Target, the FAD assembly factor SdhE from Stappiaceae: MHMPFPFDRNAYHHEHERPRNERLVFLRSEAERLQLVDMWEMILTADYQVSDIEKLDYERREEFLDVIELLVKAFDA

Starting nanobody binder, numbered sequentially along the chain: QVKLQQSGGGLVQPGGSLRLSCAASESVSGKILVGWYRQAPGNQRELVATIVSEDSTFYADSVKGRFTISRDNAKNTVYLQMNNLEPGDTAVYYCNLKVKRRGSYIDQYWGQGTQVTVSS

The predicted pose of the binder on its target:
């Protein structure tokens, strides 16, 4: 039995239907590896004014994760 | 194409101060990170200070409390204020702009470099 095109990973990341936490889990893991957790918490509090990323709607969460991705790239050299 | 123009730098005695500037040729949409890197002869380039998207700033341990990164969005310019300079701060300083737009890869731009020399 083969998987039809609708199960292609490239077509899959709709906000409402896929594990929307995959990016979060990955970037949190990278922040931990690079010892950036204090920076993660500082950005979340100072720029997004929450103490818990789960308080952000999808759009604001993705913006935060974009910022974290930039930070990871800068520190991972 | 965004261009980064650096200014400032020069020769200063230990304990002195300098302010570096990095001006972008245009404003940039998206989430951005501006970083100052430095490279001394024989060393790898290292991240010194960074400011991300809104007002979050981060510093290498070796410069905390002495260096301050800031920006003026109206001028598309980022600054590095360097106080209480030490001979170990001698390097070429580079500004770097990283841009993340939704769904895109990260675009990256470098300034031309500015020499900072701390010597008696």
């Amino acid at each position: 039995m083969h998987m039809p095109f609708p199960f292609d990973r490239n077509a899959y990341h709709h906000e409402h239907e896929r594990p929307r936490n995959e990016r979060l889990v990955f970037l949190r893991s990278e922040a931990e590896r690079l010892q950036l957790v204090d920076m993660w918490e500082m950005i979340l509090t100072a720029d997004y004014q929450v103490s818990d990323i789960e308080k952000l709607d999808y759009e604001r969460r993705e913006e935060f994760l974009d910022v974290i991705e930039l930070l990871v790239k800068a520190f991972d050299a | 194409q965004v261009k980064l123009q650096q200014s400032g730098g020069g020769l200063v005695q230990p304990g002195g101060s300098l302010r570096l500037s990095c001006a972008a040729s245009e404003s940039v949409s998206g989430k951005i990170l501006v970083g100052w890197y430095r490279q001394a002869p024989g060393n790898q380039r290292e991240l010194v200070a960074t400011i991300v998207s809104e007002d979050s700033t981060f510093y290498a341990d070796s410069v905390k409390g002495r260096f301050t990164i800031s920006r003026d969005n109206a001028k598309n310019t980022v600054y590095l204020q360097m106080n209480n300079l030490e001979p170990g701060d001698t390097a070429v300083y580079y500004c770097n702009l990283k841009v993340k737009r939704r769904g895109s890869y990260i675009d990256q731009y470098w300034g031309q470099g500015t020499q900072v020399t701390v010597s008696s």

Every structure and outcome here is computed; none comes from a binding measurement.

## Trial 1

Phenylalanine 58 to tyrosine with lysine 100 to alanine: no predicted change in binding, so the starting design remains the reference. There, Phe58 in CDR2 sits against the target's Met39, Met42, Ile43 and Leu71, while Lys100 in CDR3 forms a salt bridge with target Glu69. The variant cannot be placed reliably, so its contacts cannot explain the tie.

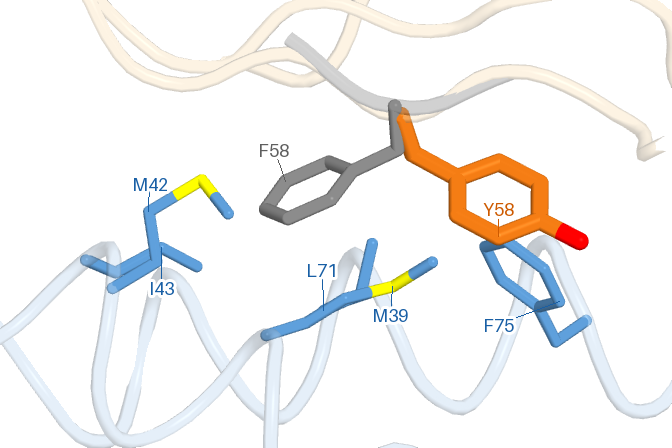
Phenylalanine 58 to tyrosine, laid onto the earlier pose by target Met39, Met42, Ile43 and Leu71, with the old side chain gray, the new orange and target residues blue. In every panel, a dashed line is a polar contact in that particular model; the description keeps to bonds found in a majority of the models.

## Trial 2

Versus the reference, the variant with isoleucine 32 and leucine 33 both changed to valine is probably an equally good binder, and is not kept. The pose changes: in CDR1, position 33 trades the target's Leu70 and Ala74 for Met39 and Phe75, keeping Leu71, and position 32 stops grazing Leu70. One hydrophobic fit may simply replace another.

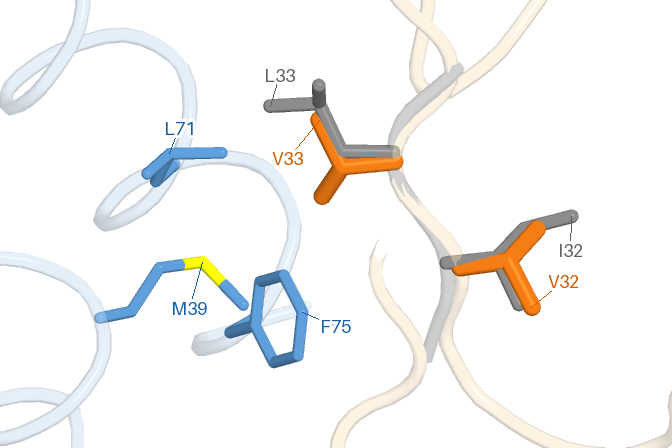
Isoleucine 32 and leucine 33 to valine near target Met39, Leu71 and Phe75, with the old binder laid onto the new pose.

## Trial 3

With glutamate 54 to proline, predicted binding is diminished, and the reference stands. Glu54 has no lasting target contact to lose, and the variant's pose is uncertain. Proline may restrict the CDR2 backbone unfavorably.

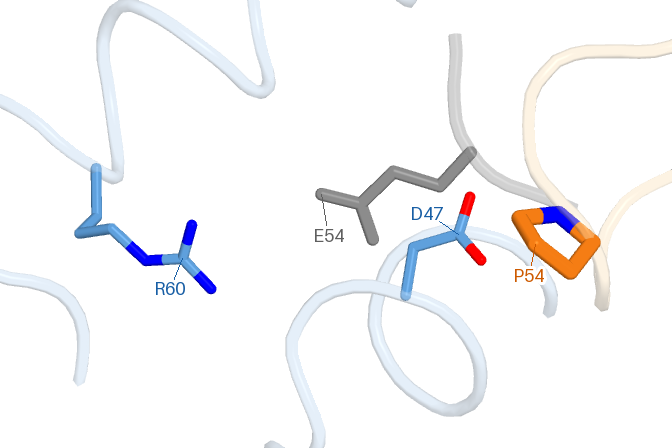
Glutamate 54 to proline, laid onto the earlier pose near target Asp47 and Arg60.

## Trial 4

The short version for aspartate 55 to leucine with serine 56 to aspartate: likely no change, and neither is kept. Ser56 touches the target's Ile43 and hydrogen-bonds to its Asp47; in a different pose, Asp56 meets target Leu70 instead. Repulsion between the aspartates could drive that move. Position 55 stays unengaged.

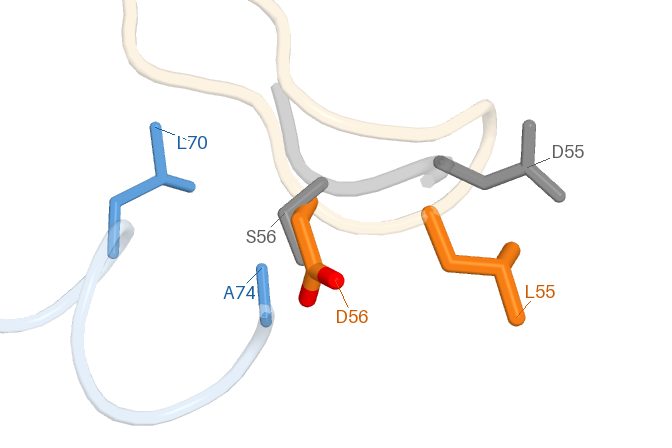
Aspartate 55 to leucine and serine 56 to aspartate near target Leu70 and Ala74, with the old binder laid onto the new pose.

## Trial 5

The binder is changed by lysine 31 to isoleucine and valine 34 to methionine. Impaired binding is predicted, so both are dropped. Lys31 lies along the target's Glu63, Asp66 and Val67, with a salt bridge to Glu63; Val34 makes no steady contact. Losing a positive charge beside these acids is a plausible cost, but the new pose is unreliable and Met34 could contribute.

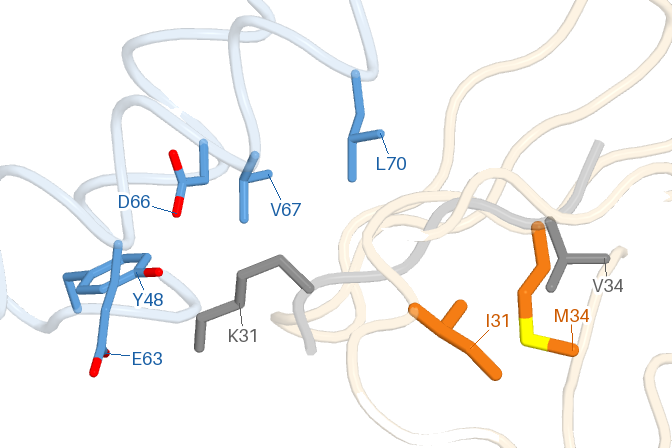
Lysine 31 to isoleucine and valine 34 to methionine, laid onto the earlier pose near target Glu63, Asp66 and Val67.

## Trial 6

After glutamate 54 to aspartate and lysine 98 to phenylalanine, the binder is expected to lose affinity, leaving the reference in place. Lys98 in CDR3 rests against target Lys73, while Glu54 is unengaged. A rigid ring may fit poorly at 98, but with two substitutions and no dependable pose, the cause stays open.

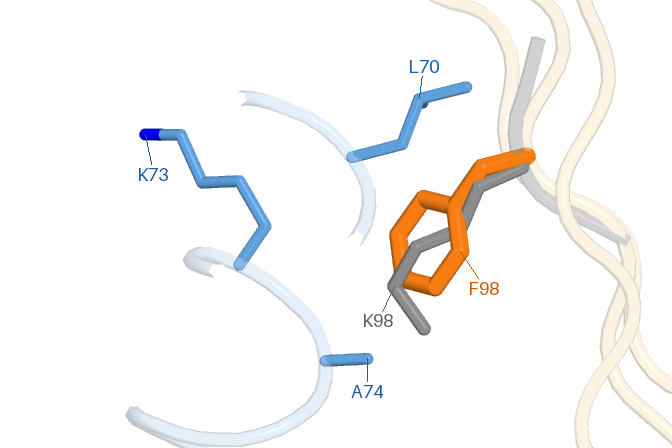
Lysine 98 to phenylalanine, laid onto the earlier pose near target Leu70, Lys73 and Ala74.

## Trial 7

Lysine 100 to leucine: a worse binder by prediction, and not kept. Lys100 lies near the target's like-charged Arg23, but also touches its Asp66 and Leu70 and pairs with Glu69. Leucine cannot form that salt bridge, and its pose is uncertain. Alanine also removes the charge, yet ties in trial 1 alongside Tyr58, so charge may not be the whole explanation.

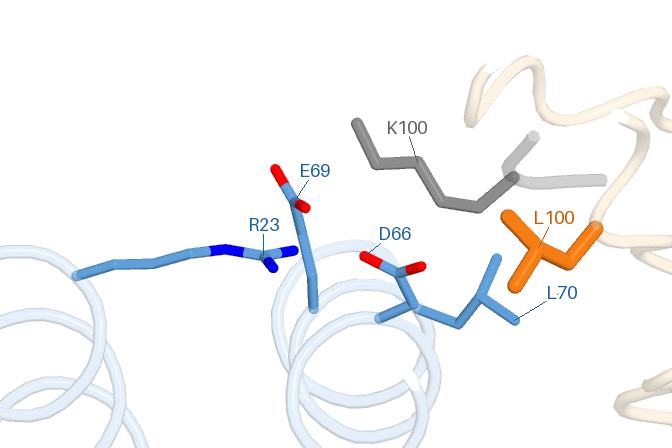
Lysine 100 to leucine, with target Arg23, Asp66, Glu69 and Leu70.

## Trial 8

Versus the reference, the lysine 98 to leucine variant is probably a much stronger binder, and it becomes the new reference. Where lysine meets only the target's Lys73, leucine also reaches Leu70 and Ala74. It plausibly removes a like-charge pairing and suits this nonpolar stretch of helix without an aromatic ring's bulk.

Elsewhere, binder Val52 gains target Leu71, Ser53 hydrogen-bonds to target Asp47, and binder Asp55 moves near that same acid. The binder's Leu33 and Leu47 lose contact with Ala74.

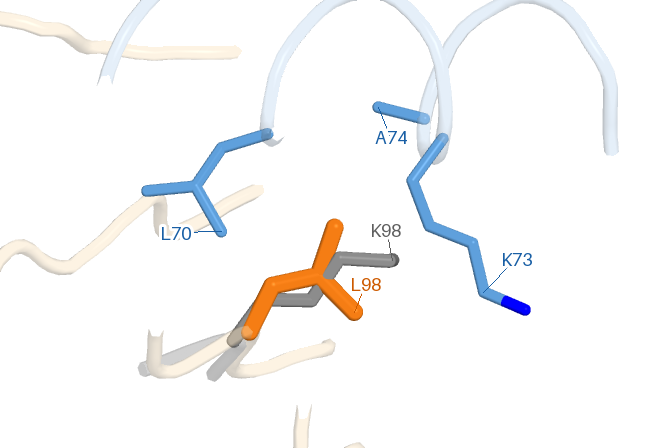
Lysine 98 to leucine, with target Leu70, Lys73 and Ala74.

## Trial 9

With phenylalanine 58 to lysine and arginine 102 to isoleucine, predicted binding is greatly diminished; the reference stays. Phe58 covers the target's Met39, Met42 and Ile43, and Arg102 in CDR3 forms a salt bridge with target Glu59. No trustworthy pose emerges. Putting a charge on a hydrophobic patch and removing an ion pair could each be costly.

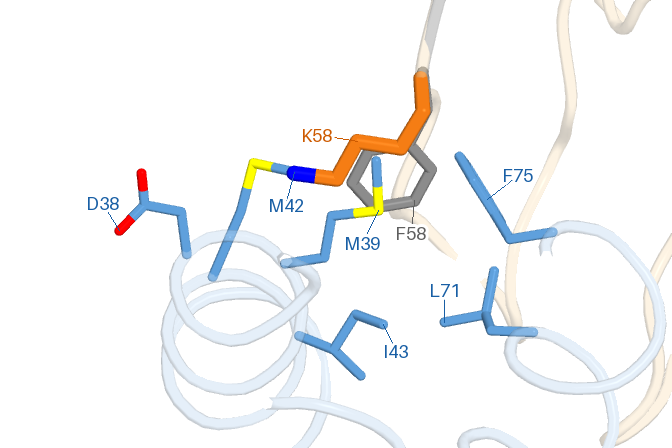
Phenylalanine 58 to lysine, laid onto the earlier pose near target Met39, Met42 and Ile43.

## Trial 10

The short version for isoleucine 32 to threonine with glutamate 54 to glycine: likely better binding, and both join Leu98 in the reference. Thr32 only brushes target Leu70, as isoleucine does, and Gly54 newly grazes target Asp47. Binder Leu33 regains Ala74, while Leu98 loses Leu70 and Ser53 loses its hydrogen bond.

Binder Asp55 also leaves the vicinity of Asp47. A more flexible, less acidic CDR2 may ease repulsion there, although neither substitution can take the credit alone.

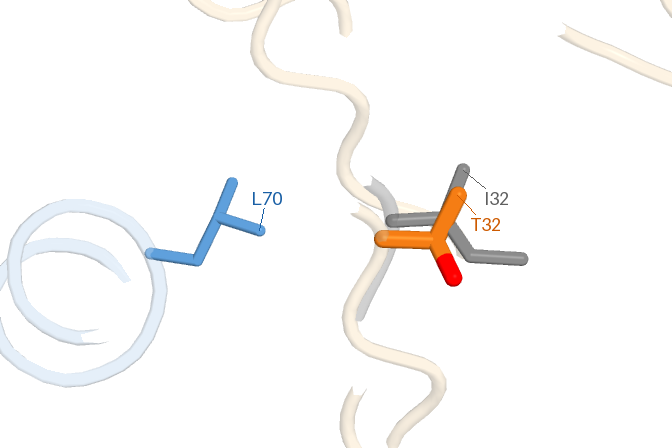
Isoleucine 32 to threonine, with target Leu70.

## Trial 11

The binder is changed by tyrosine 105 to proline. No net effect on binding is predicted, and the reference is unchanged. Neither side chain holds a target contact, which may explain the tolerance at this CDR3 position.

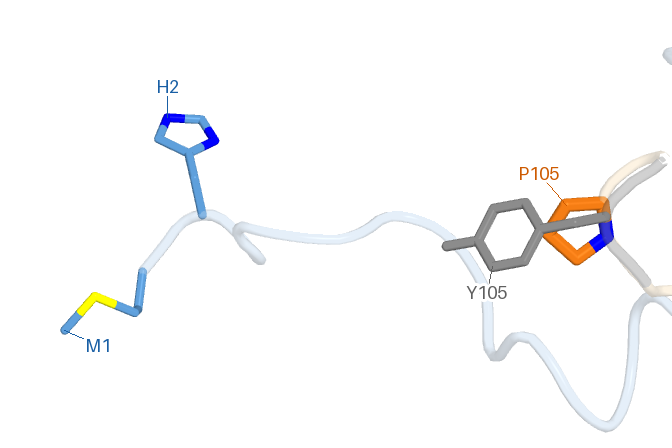
Tyrosine 105 to proline, with target Met1 and His2.

## Trial 12

After valine 52 to tyrosine and glycine 103 to proline, the binder is expected to show a large loss in affinity, and both are discarded. Val52 in CDR2 contacts the target's Val67 and Leu71. Tyrosine keeps Val67, loses Leu71, and adds Ile43 and a hydrogen bond to Asp47; binder Leu98 regains Leu70. Position 103 stays out of contact.

The added contacts do not explain the loss. Crowding by the ring or strain from proline in CDR3 might.

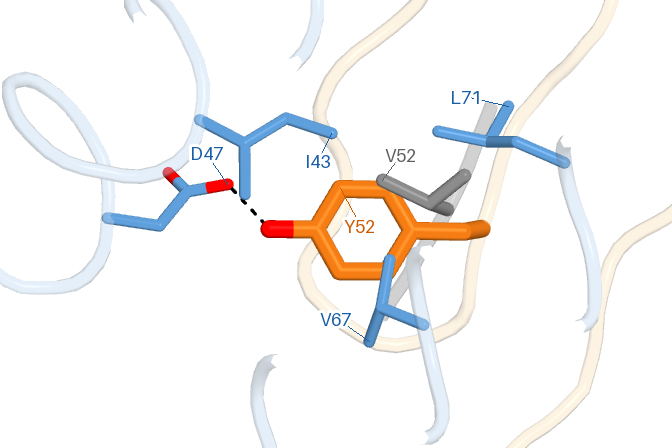
Valine 52 to tyrosine, with target Ile43, Asp47, Val67 and Leu71.

## Trial 13

Tyrosine 105 to valine with isoleucine 106 to aspartate: a worse binder in the model, so the reference holds. Ile106 in CDR3 nestles against the target's Glu69, Leu70 and Lys73. Aspartate forms a salt bridge with Lys73 but gives up that packing and approaches the like-charged Glu69. This trade is the likelier cause, since position 105 remains unengaged.

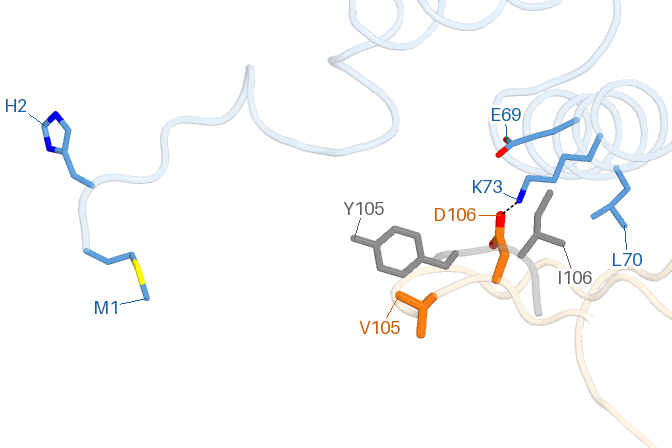
Tyrosine 105 to valine and isoleucine 106 to aspartate, with target Glu69, Leu70 and Lys73.

## Trial 14

Versus the reference, the variant with leucine 98 to tyrosine and isoleucine 106 to valine is probably the weaker binder, and is set aside. Both positions keep their target partners: Lys73 and Ala74 for 98, and Glu69, Leu70 and Lys73 for 106. However, binder Lys31 loses its salt bridge with Glu63. A larger ring beside a smaller neighbor may subtly shift the fit.

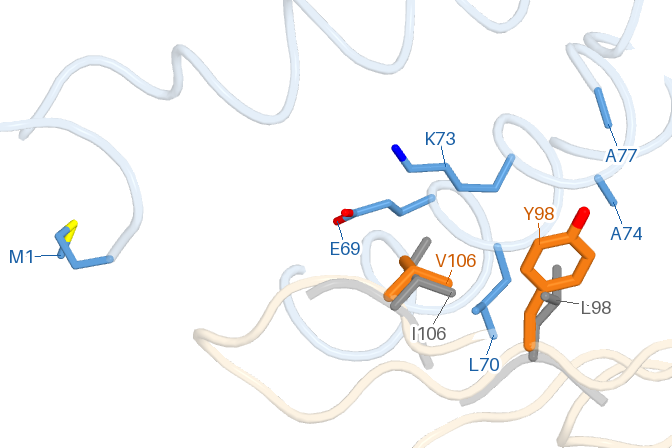
Leucine 98 to tyrosine and isoleucine 106 to valine, with target Glu69, Leu70, Lys73 and Ala74.

## Trial 15

With serine 56 to tyrosine, predicted binding is diminished, and serine stays. Tyrosine keeps the hydrogen bond to target Asp47 and adds packing against Met42, Ile43 and Asp47, while binder Tyr37 reaches target Ala77. But binder Phe58 loses Ile43, and Lys100 loses its packing against Glu69. The ring seems to compete with Phe58 for the same surface.

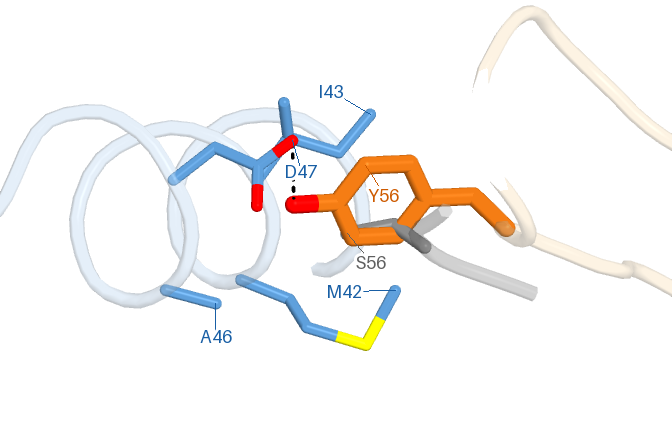
Serine 56 to tyrosine, with target Met42, Ile43, Ala46 and Asp47.

## Trial 16

The short version for valine 99 to tyrosine: likely no change, and it is not adopted. Both side chains only skim target Leu70, so extra bulk at this CDR3 position apparently adds little.

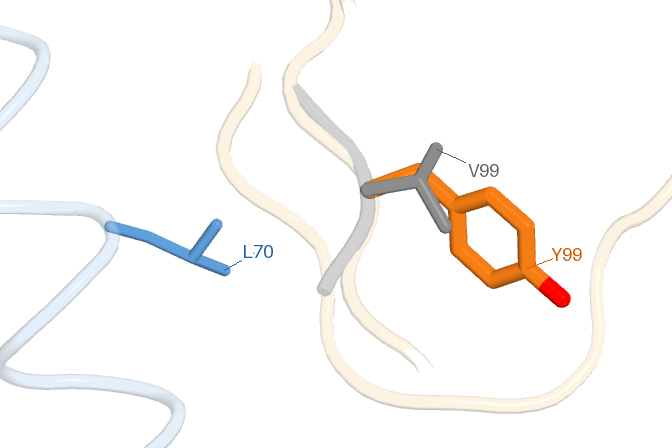
Valine 99 to tyrosine, with target Leu70.

## The design and the target

The best design is the trial 10 variant, carrying isoleucine 32 to threonine, glutamate 54 to glycine and lysine 98 to leucine. It is predicted to bind far better than the start, with a confidently modelled interface.

Final sequence: QVKLQQSGGGLVQPGGSLRLSCAASESVSGKTLVGWYRQAPGNQRELVATIVSGDSTFYADSVKGRFTISRDNAKNTVYLQMNNLEPGDTAVYYCNLLVKRRGSYIDQYWGQGTQVTVSS

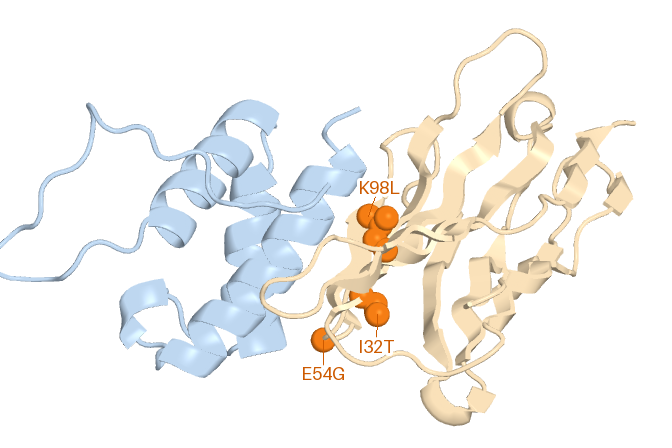
The final complex, with the target pale blue, the binder pale orange and the substituted side chains as orange spheres.

The predictions favor a hydrophobic center on the target's helices. Binder Phe58 covers Met39, Met42, Ile43 and Leu71; Leu33 and Val52 together meet Val67, Leu70, Leu71 and Ala74; and framework Leu47 touches Phe75. Medium aliphatic side chains suit CDR3, with Leu98 against the target's Lys73 and Ala74, and Ile106 against Glu69, Leu70 and Lys73. Leucine at 98 is the clearest single gain.

Along the acidic edge, the predictions favor positive charges: binder Lys31, Lys100 and Arg102 pair with target Glu63, Glu69 and, in the final model, Asp66, respectively. Near target Asp47 they favor a small hydrogen-bonding residue at 56 and glycine at 54, the latter tested only together with Thr32.

They disfavor lysine at 98, proline at 54, tyrosine at 56 and leucine at 100. With less certainty, because the substitutions come in pairs, they also argue against aromatic rings at 52 and 98, charges at 58 and 106, and nonpolar replacements at 31 and 102.